Client: The target is a DHHA1 domain-containing protein from a Flavobacteriales bacterium.

Target sequence: MNYGLSVKGVRLAAFFMERPDRVKISMRSKGLLPVDRFLSAHFDGGGHANAAGGQSTAPLPEVVARFMELLPSFIAAHPE

Starting antibody Fv, numbered sequentially along each chain: VH: EVQLVESGGGLVQPGGSLRLSCAASGFDLGLYLIHWVRQAPGKGLEWVASIFAVFGFTSYADSVKGRFTISADTSKNTAYLQMNSLRAEDTAVYYCARTEKLAIYYWGQGTLVTVSS VL: DIQMTQSPSSLSASVGDRVTITCRASQSNSNLLAWYQQKPGKAPKLLIYSASTLKSGVPSRFSGSRSGTDFTLTISSLQPEDFATYYCQQQNINTYTFGQGTKVEIK

Co-folded model of the target and the binder:
């Protein structure tokens, strides 16, 4: 199952892809929003500042809920 | 201190419309998941709708889809529930609430909506 | 959507009794289940989140547990202030479902 999120007013998108053994996360951003640091800190991830991947073995509902809880404070810590 | 204050409840005829407001203080409403949860007299809790303004995210219970619209005005730090095509079964106390720690954590005092001829 | 079946719908108990309330989810999904206490004329209060994590300031006589699709709230020794209605609430993606409630009354 795939699930997508974008952030209003910020050039950021996230996609969640359910796999048999884990949920994979893909994030893209523009500007000075280092999504690789977000994913490495919280979702076993990495990549480039504006294009990064992550993952979790939690069920998709928990992954999405946790992502949505954590992201706003990360955005606030990296104002443009 | 986190506070949520609902307003706009009242008596309305079936088929009518009403807009509820949820004024938030102590936090930036747009950065948190906000819910409307209702409780009919003598009945249990029923989730109605949610908004996460920073994500442009909204979600609705099947019982209200197409009739109710949740929205937010972040400049006023206020969420709204526009209720159209109201029915007797929509009679309830409507609570505004905020998620924290992946749970519906903070609750307002509620506002009563009565749908009656 | 996940449906939550809460039982019992009501119970009578004495101060000091052990009280157990159960919510069964229609399908196994996640640990995103919360328990709430509500007294007449007041908004609900969160007791437990993530199935078993006690909210700060909630007395330790409250506990939550999970076995498969069965979630349980236990009050180890009922106190006078615990007479209230209790609700479970499950979160899925984009949807939130409350159990029907359990009214705990004084015997």
């Amino acid at each position: 199952m795939n699930y997508g999120l974008s952030v209003k007013g910020v050039r950021l998108a996230a996609f969640f892809m359910e796999r048999p053994d884990r949920v994979k996360i893909s994030m893209r951003s523009k500007g000075l929003l280092p999504v690789d640091r977000f994913l490495s800190a919280h979702f076993d991830g990495g990549g480039h500042a504006n294009a990064a991947g992550g993952q979790s073995t939690a069920p998709l509902p928990e992954v999405v809920a946790r992502f949505m809880e954590l992201l706003p404070s990360f955005i606030a810590a990296h104002p443009e | 201190e986190v506070q949520l204050v609902e307003s706009g409840g009242g008596l309305v005829q079936p088929g009518g419309s009403l807009r509820l407001s949820c004024a938030a203080s102590g936090f930036d409403l747009g950065l948190y998941l906000i819910h409307w949860v209702r409780q009919a007299p003598g009945k249990g809790l029923e989730w109605v709708a949610s908004i996460f303004a920073v994500f442009g995210f909204t979600s609705y219970a099947d019982s209200v889809k197409g009739r109710f619209t949740i929205s937010a005005d972040t400049s006023k730090n206020t969420a709204y529930l526009q209720m159209n095509s109201l029915r007797a079964e929509d009679t309830a106390v409507y609570y505004c609430a905020r998620t924290e720690k992946l749970a519906i954590y903070y609750w307002g005092q509620g506002t009563l909506v009565t749908v009656s001829s | 959507d996940i449906q939550m079946t809460q039982s019992p719908s009501s119970l009578s108990a004495s101060v000091g009794d052990r009280v157990t309330i159960t919510c069964r989810a229609s399908q196994s999904n996640s640990n995103l289940l919360a328990w709430y206490q509500q007294k007449p004329g007041k908004a609900p209060k969160l007791l437990i989140y993530s199935a078993s994590t006690l909210k700060s300031g909630v007395p330790s006589r409250f506990s939550g547990s999970r076995s498969g699709t069965d979630f349980t709230l236990t009050i180890s020794s009922l106190q006078p202030e615990d007479f209230a209605t209790y609700y479970c609430q499950q979160q899925n993606i984009n949807t939130y479902t409350f159990g029907q409630g359990t009214k705990v009354e004084i015997k």

Consultant: All structures and binding outcomes here are computed, not measured.

Client: I'm tempted to drop heavy p.Phe52Asp. Would I miss a better binder?

Consultant: No, drop it; predicted binding declines sharply. In CDR-H2, Phe52 rests against target Met68 and Pro72, while the variant has no reliable pose. A short, charged side chain probably cannot cover that hydrophobic surface.

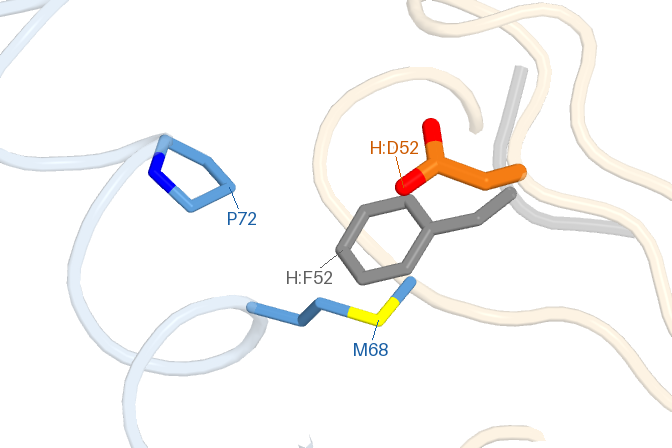
Heavy p.Phe52Asp overlaid on the earlier pose near Met68 and Pro72, with the old side chain gray, the new orange and target residues blue. These views use one predicted model apiece and draw its polar contacts as dashes; the description keeps to bonds found in a majority of the models.

Client: What is the net effect of light p.Ile93Leu?

Consultant: A large predicted loss. Ile93 in CDR-L3 nestles against target Tyr3, Leu60 and Pro61; with leucine, the complex is uncertain. Both are hydrophobic, so branching and shape seem to matter.

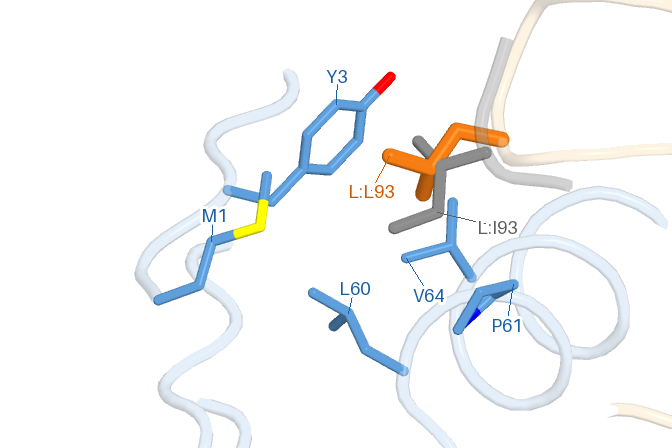
Light p.Ile93Leu with target Met1, Tyr3, Leu60, Pro61 and Val64.

Client: Will heavy p.Phe55Tyr plus light p.Asn29Ser bind worse?

Consultant: Yes, much worse in the prediction, with no dependable pose. Heavy Phe55 sits among target Leu5, Val7, Met68, Leu71 and Pro72, whereas light Asn29 only grazes Pro59 and Pro61. Burying a hydroxyl in that greasy patch could be costly, but neither mutation is isolated.

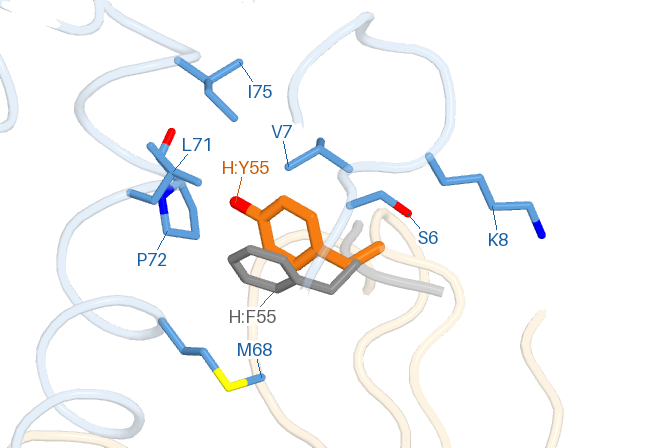
Heavy p.Phe55Tyr overlaid on the earlier pose, with target residues including Val7, Met68, Leu71 and Pro72.

Client: True or false: light p.Ser30Asp strengthens binding.

Consultant: False; modelled binding gets far weaker. Ser30 in CDR-L1 lies against target Glu62, and the variant finds no settled placement. Repulsion between the carboxylates is a plausible cause.

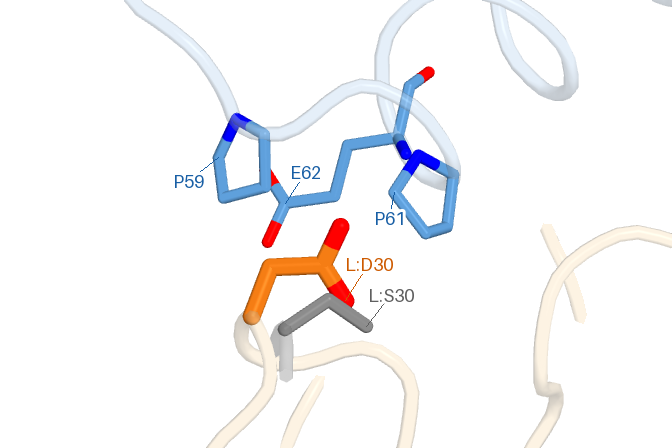
Light p.Ser30Asp overlaid on the earlier pose beside target Pro59, Pro61 and Glu62.

Client: Does heavy p.Gly56Asn tend to improve or spoil binding?

Consultant: It is predicted to spoil it badly, leaving the pose uncertain. Gly56 merely brushes target Lys8, so contacts explain little. CDR-H2 may need glycine's backbone freedom.

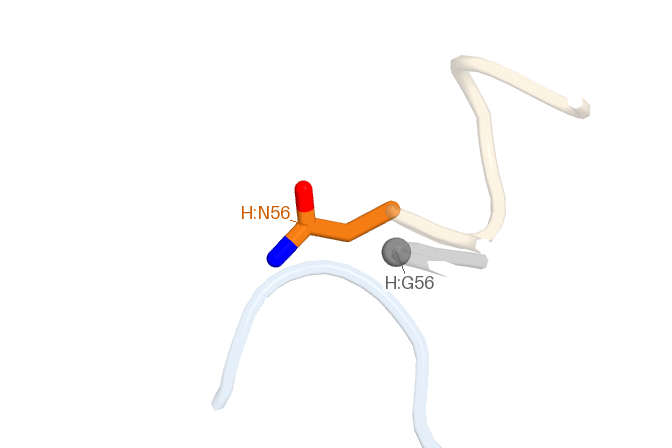
Heavy p.Gly56Asn, with no target residue close enough to draw.

Client: Say whether light p.Leu32Thr raises binding.

Consultant: It doesn't; it greatly lowers predicted binding. Leu32 leans on target Glu62, and threonine yields no trustworthy complex. The shorter, more polar side chain may leave a gap.

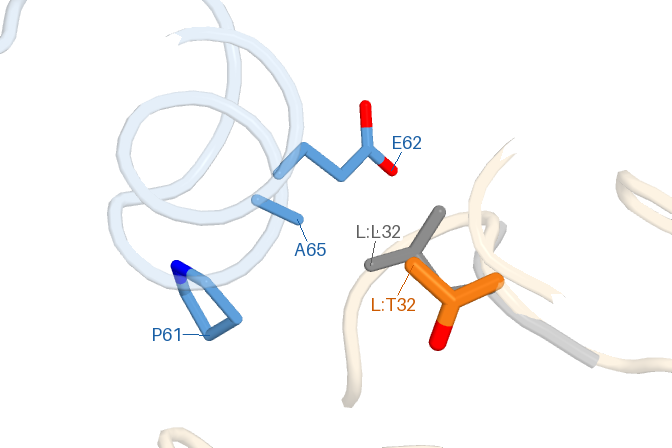
Light p.Leu32Thr overlaid on the earlier pose near target Pro61, Glu62 and Ala65.

Client: Would skipping heavy p.Leu33Pro with heavy p.Ile34Met mean missing a better binder?

Consultant: Yes, keep the pair; predicted binding improves, making this the current lead. Neither CDR-H1 position touches the target consistently, before or after. Heavy Leu31 actually loses target Pro72, and backbone hydrogen bonds disappear between heavy Val54 and target Lys8 and between heavy Lys101 and target Glu69. Contacts don't explain the gain, and neither mutation can take sole credit.

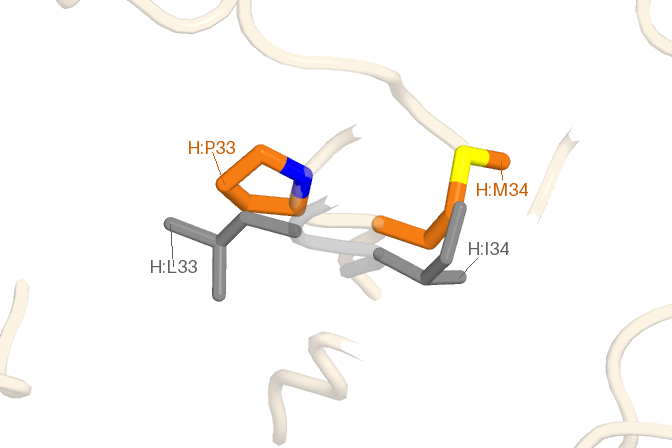
Heavy p.Leu33Pro and p.Ile34Met, with no target residue close enough to draw.

Client: What happens overall when the current lead takes light p.Asn31Asp?

Consultant: Computed binding falls steeply. Asn31 has a backbone-mediated hydrogen bond with target Glu62; with aspartate, no convincing pose emerges. Size hardly changes, which points to the negative charge.

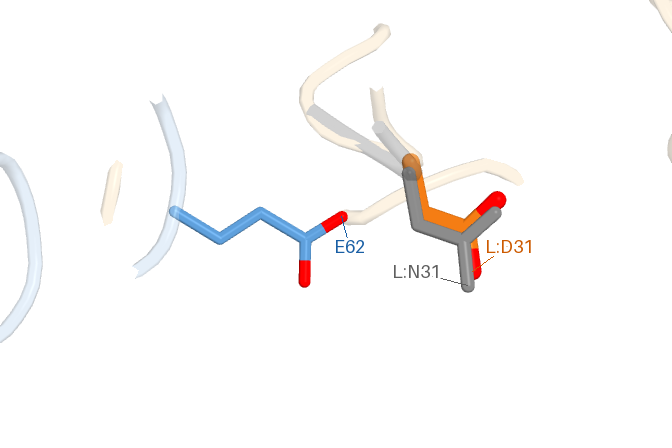
Light p.Asn31Asp beside target Glu62.

Client: Will heavy p.Gly56Asp with light p.Leu32Glu bind worse?

Consultant: Yes, far worse by prediction, and the pose is unresolved. The variant replaces the glycine skimming target Lys8 and puts an acid where leucine meets target Glu62. Either could be responsible, since both positions have already proved sensitive.

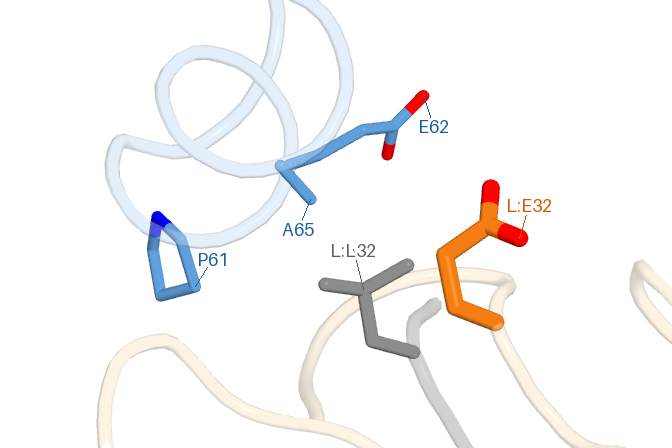
Light p.Leu32Glu with target Pro61, Glu62 and Ala65.

Client: True or false: heavy p.Phe57Leu strengthens binding.

Consultant: True; predicted binding improves greatly, and this becomes the current lead. Phe57 by now only skims target Tyr3 and Met68, whereas leucine settles onto Met68. Heavy Val54 regains its backbone bond to target Lys8, heavy Leu102 engages Arg66 and light Ile93 reaches Val64, although heavy Phe52 loses Pro72. Removing the ring may let the whole interface seat better.

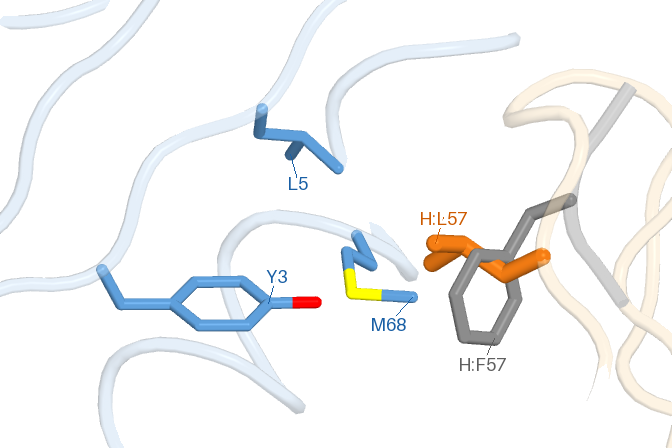
Heavy p.Phe57Leu with target Tyr3, Leu5 and Met68.

Client: Does heavy p.Val54Leu help or harm binding?

Consultant: It helps in the prediction, and joins the current lead. Leucine keeps the backbone-to-backbone bond with target Lys8 and adds contact with Val7 and Pro72. That longer hydrophobic reach apparently outweighs heavy Phe55 losing Pro72 and heavy Leu57 losing Met68.

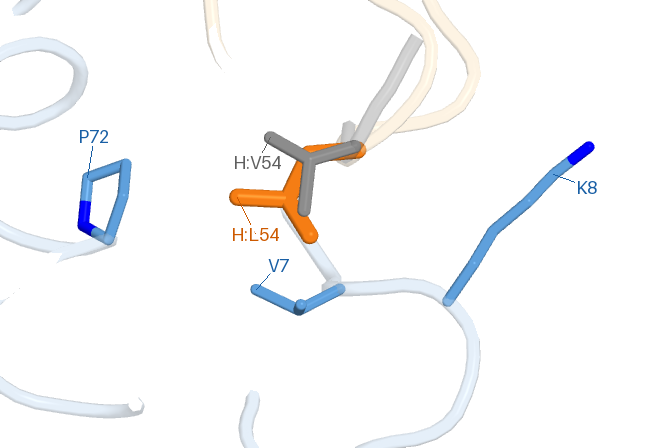
Heavy p.Val54Leu with target Val7, Lys8 and Pro72.

Client: Tell me whether heavy p.Leu54Gly raises binding.

Consultant: It doesn't; expected binding drops heavily. Glycine only grazes target Val7 and Lys8, giving up leucine's packing and backbone bond. Light Asn94 also loses its hydrogen bond to target Tyr3, and light Ser30 leaves Pro59. Heavy Leu31 gains Pro72 and light Leu32 gains Pro61, but this doesn't compensate. Leucine's bulk probably anchors the loop.

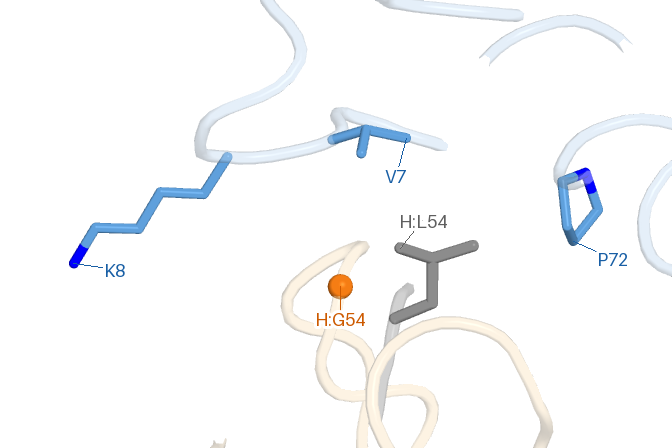
Heavy p.Leu54Gly with target Val7, Lys8 and Pro72.

Client: If I drop light p.Ile93Trp, do I miss a better binder?

Consultant: No; predicted binding declines severely. Tryptophan keeps isoleucine's target partners, Tyr3, Leu60, Pro61 and Val64, and adds Met1. Heavy Leu31 gains target Pro72, and heavy Lys101 regains its Glu69 bond. Yet light Asn94 loses its Tyr3 bond and light Ser30 loses Pro59. As with leucine here, fit seems to matter more than hydrophobic area.

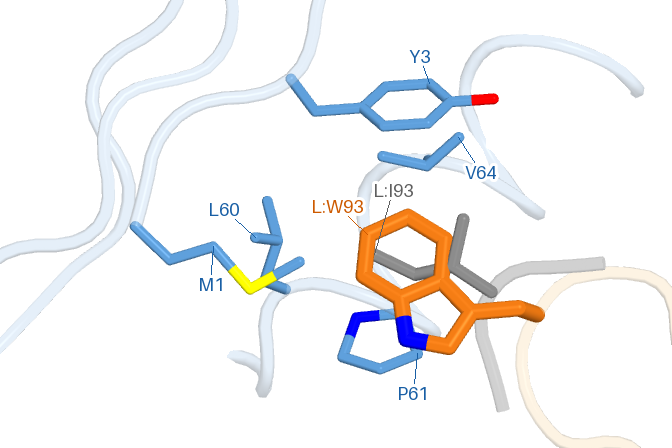
Light p.Ile93Trp with target Met1, Tyr3, Leu60, Pro61 and Val64.

Client: What is the net effect of light p.Gln91Phe?

Consultant: A large modelled loss. Gln91 in CDR-L3 lightly touches target Pro61 and Ala65; phenylalanine makes no lasting contact. Light Ser30 loses target Pro59, while heavy Lys101 recovers its Glu69 bond. These small shifts hardly explain the drop, though the ring may disturb neighbouring loops.

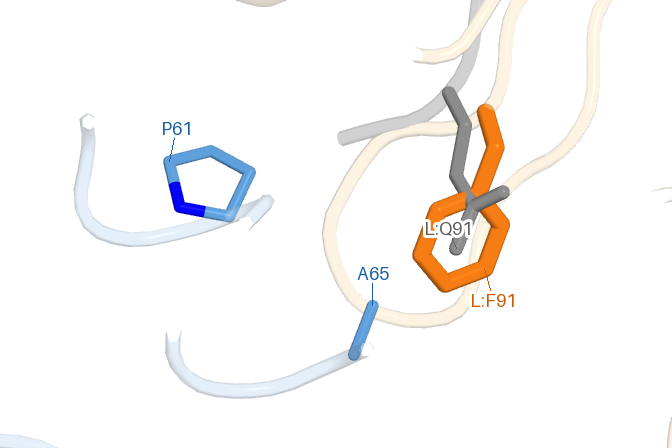
Light p.Gln91Phe with target Pro61 and Ala65.

Client: Will heavy p.Leu57Ile bind worse?

Consultant: No, about equally by prediction, so the current lead stays. Leu57 now rests on target Leu5, while isoleucine just brushes Tyr3 and Met68. Being smaller than phenylalanine may count for more than any particular contact.

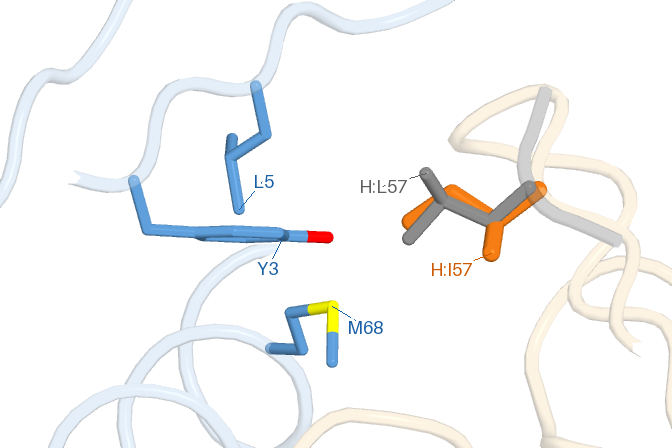
Heavy p.Leu57Ile with target Tyr3, Leu5 and Met68.

Client: True or false: light p.Ser30Thr strengthens binding.

Consultant: False; predicted binding is essentially unchanged, and serine stays. Threonine retains target Pro59 and Glu62 and adds Pro61, while heavy Lys101 regains its Glu69 bond. The site seems to tolerate an extra methyl, though not aspartate's charge.

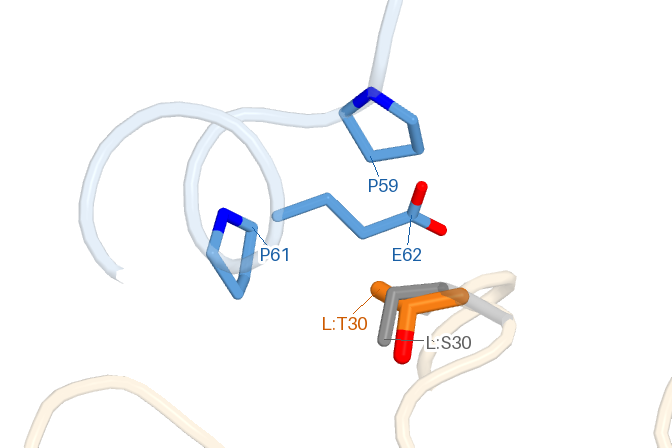
Light p.Ser30Thr with target Pro59, Pro61 and Glu62.

Client: Which design is best overall?

Consultant: The one carrying heavy p.Leu33Pro, p.Ile34Met, p.Val54Leu and p.Phe57Leu, with the light chain unchanged. It is predicted to bind far better than the start, with a confidently modelled interface.

Final sequence: VH: EVQLVESGGGLVQPGGSLRLSCAASGFDLGLYPMHWVRQAPGKGLEWVASIFALFGLTSYADSVKGRFTISADTSKNTAYLQMNSLRAEDTAVYYCARTEKLAIYYWGQGTLVTVSS VL: DIQMTQSPSSLSASVGDRVTITCRASQSNSNLLAWYQQKPGKAPKLLIYSASTLKSGVPSRFSGSRSGTDFTLTISSLQPEDFATYYCQQQNINTYTFGQGTKVEIK

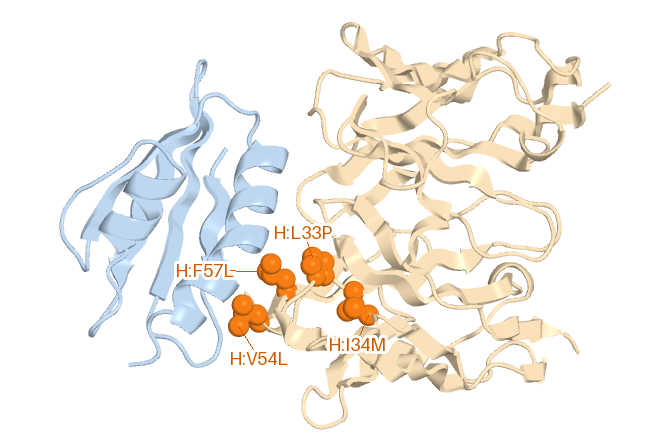
The final complex, with the target pale blue, the binder pale orange and side chains differing from the start as orange spheres.

Client: What does this target want from a binder?

Consultant: The predictions favor hydrophobic CDR-H2 side chains across the target's strand, loop and helix: heavy Phe52 on Met68, Phe55 among Leu5, Val7, Met68 and Leu71, and Leu54 on Val7 and Pro72, with its backbone bonded to Lys8. They favor glycine at heavy 56, leucine or isoleucine at heavy 57, and heavy Pro33 with Met34 as a pair. Heavy Leu102, never varied, covers target Ala65, Arg66 and Glu69.

On the light chain, they favor isoleucine at 93 against target Tyr3, Leu60, Pro61 and Val64, beside Asn94 bonding to Tyr3. Around target Glu62 they prefer neutral residues: serine or threonine at light 30, asparagine at 31 and leucine at 32. They argue against acids near Glu62 or at heavy 52, against stripping the side chain from heavy 54, and against the bulky aromatics tried at light 91 and 93.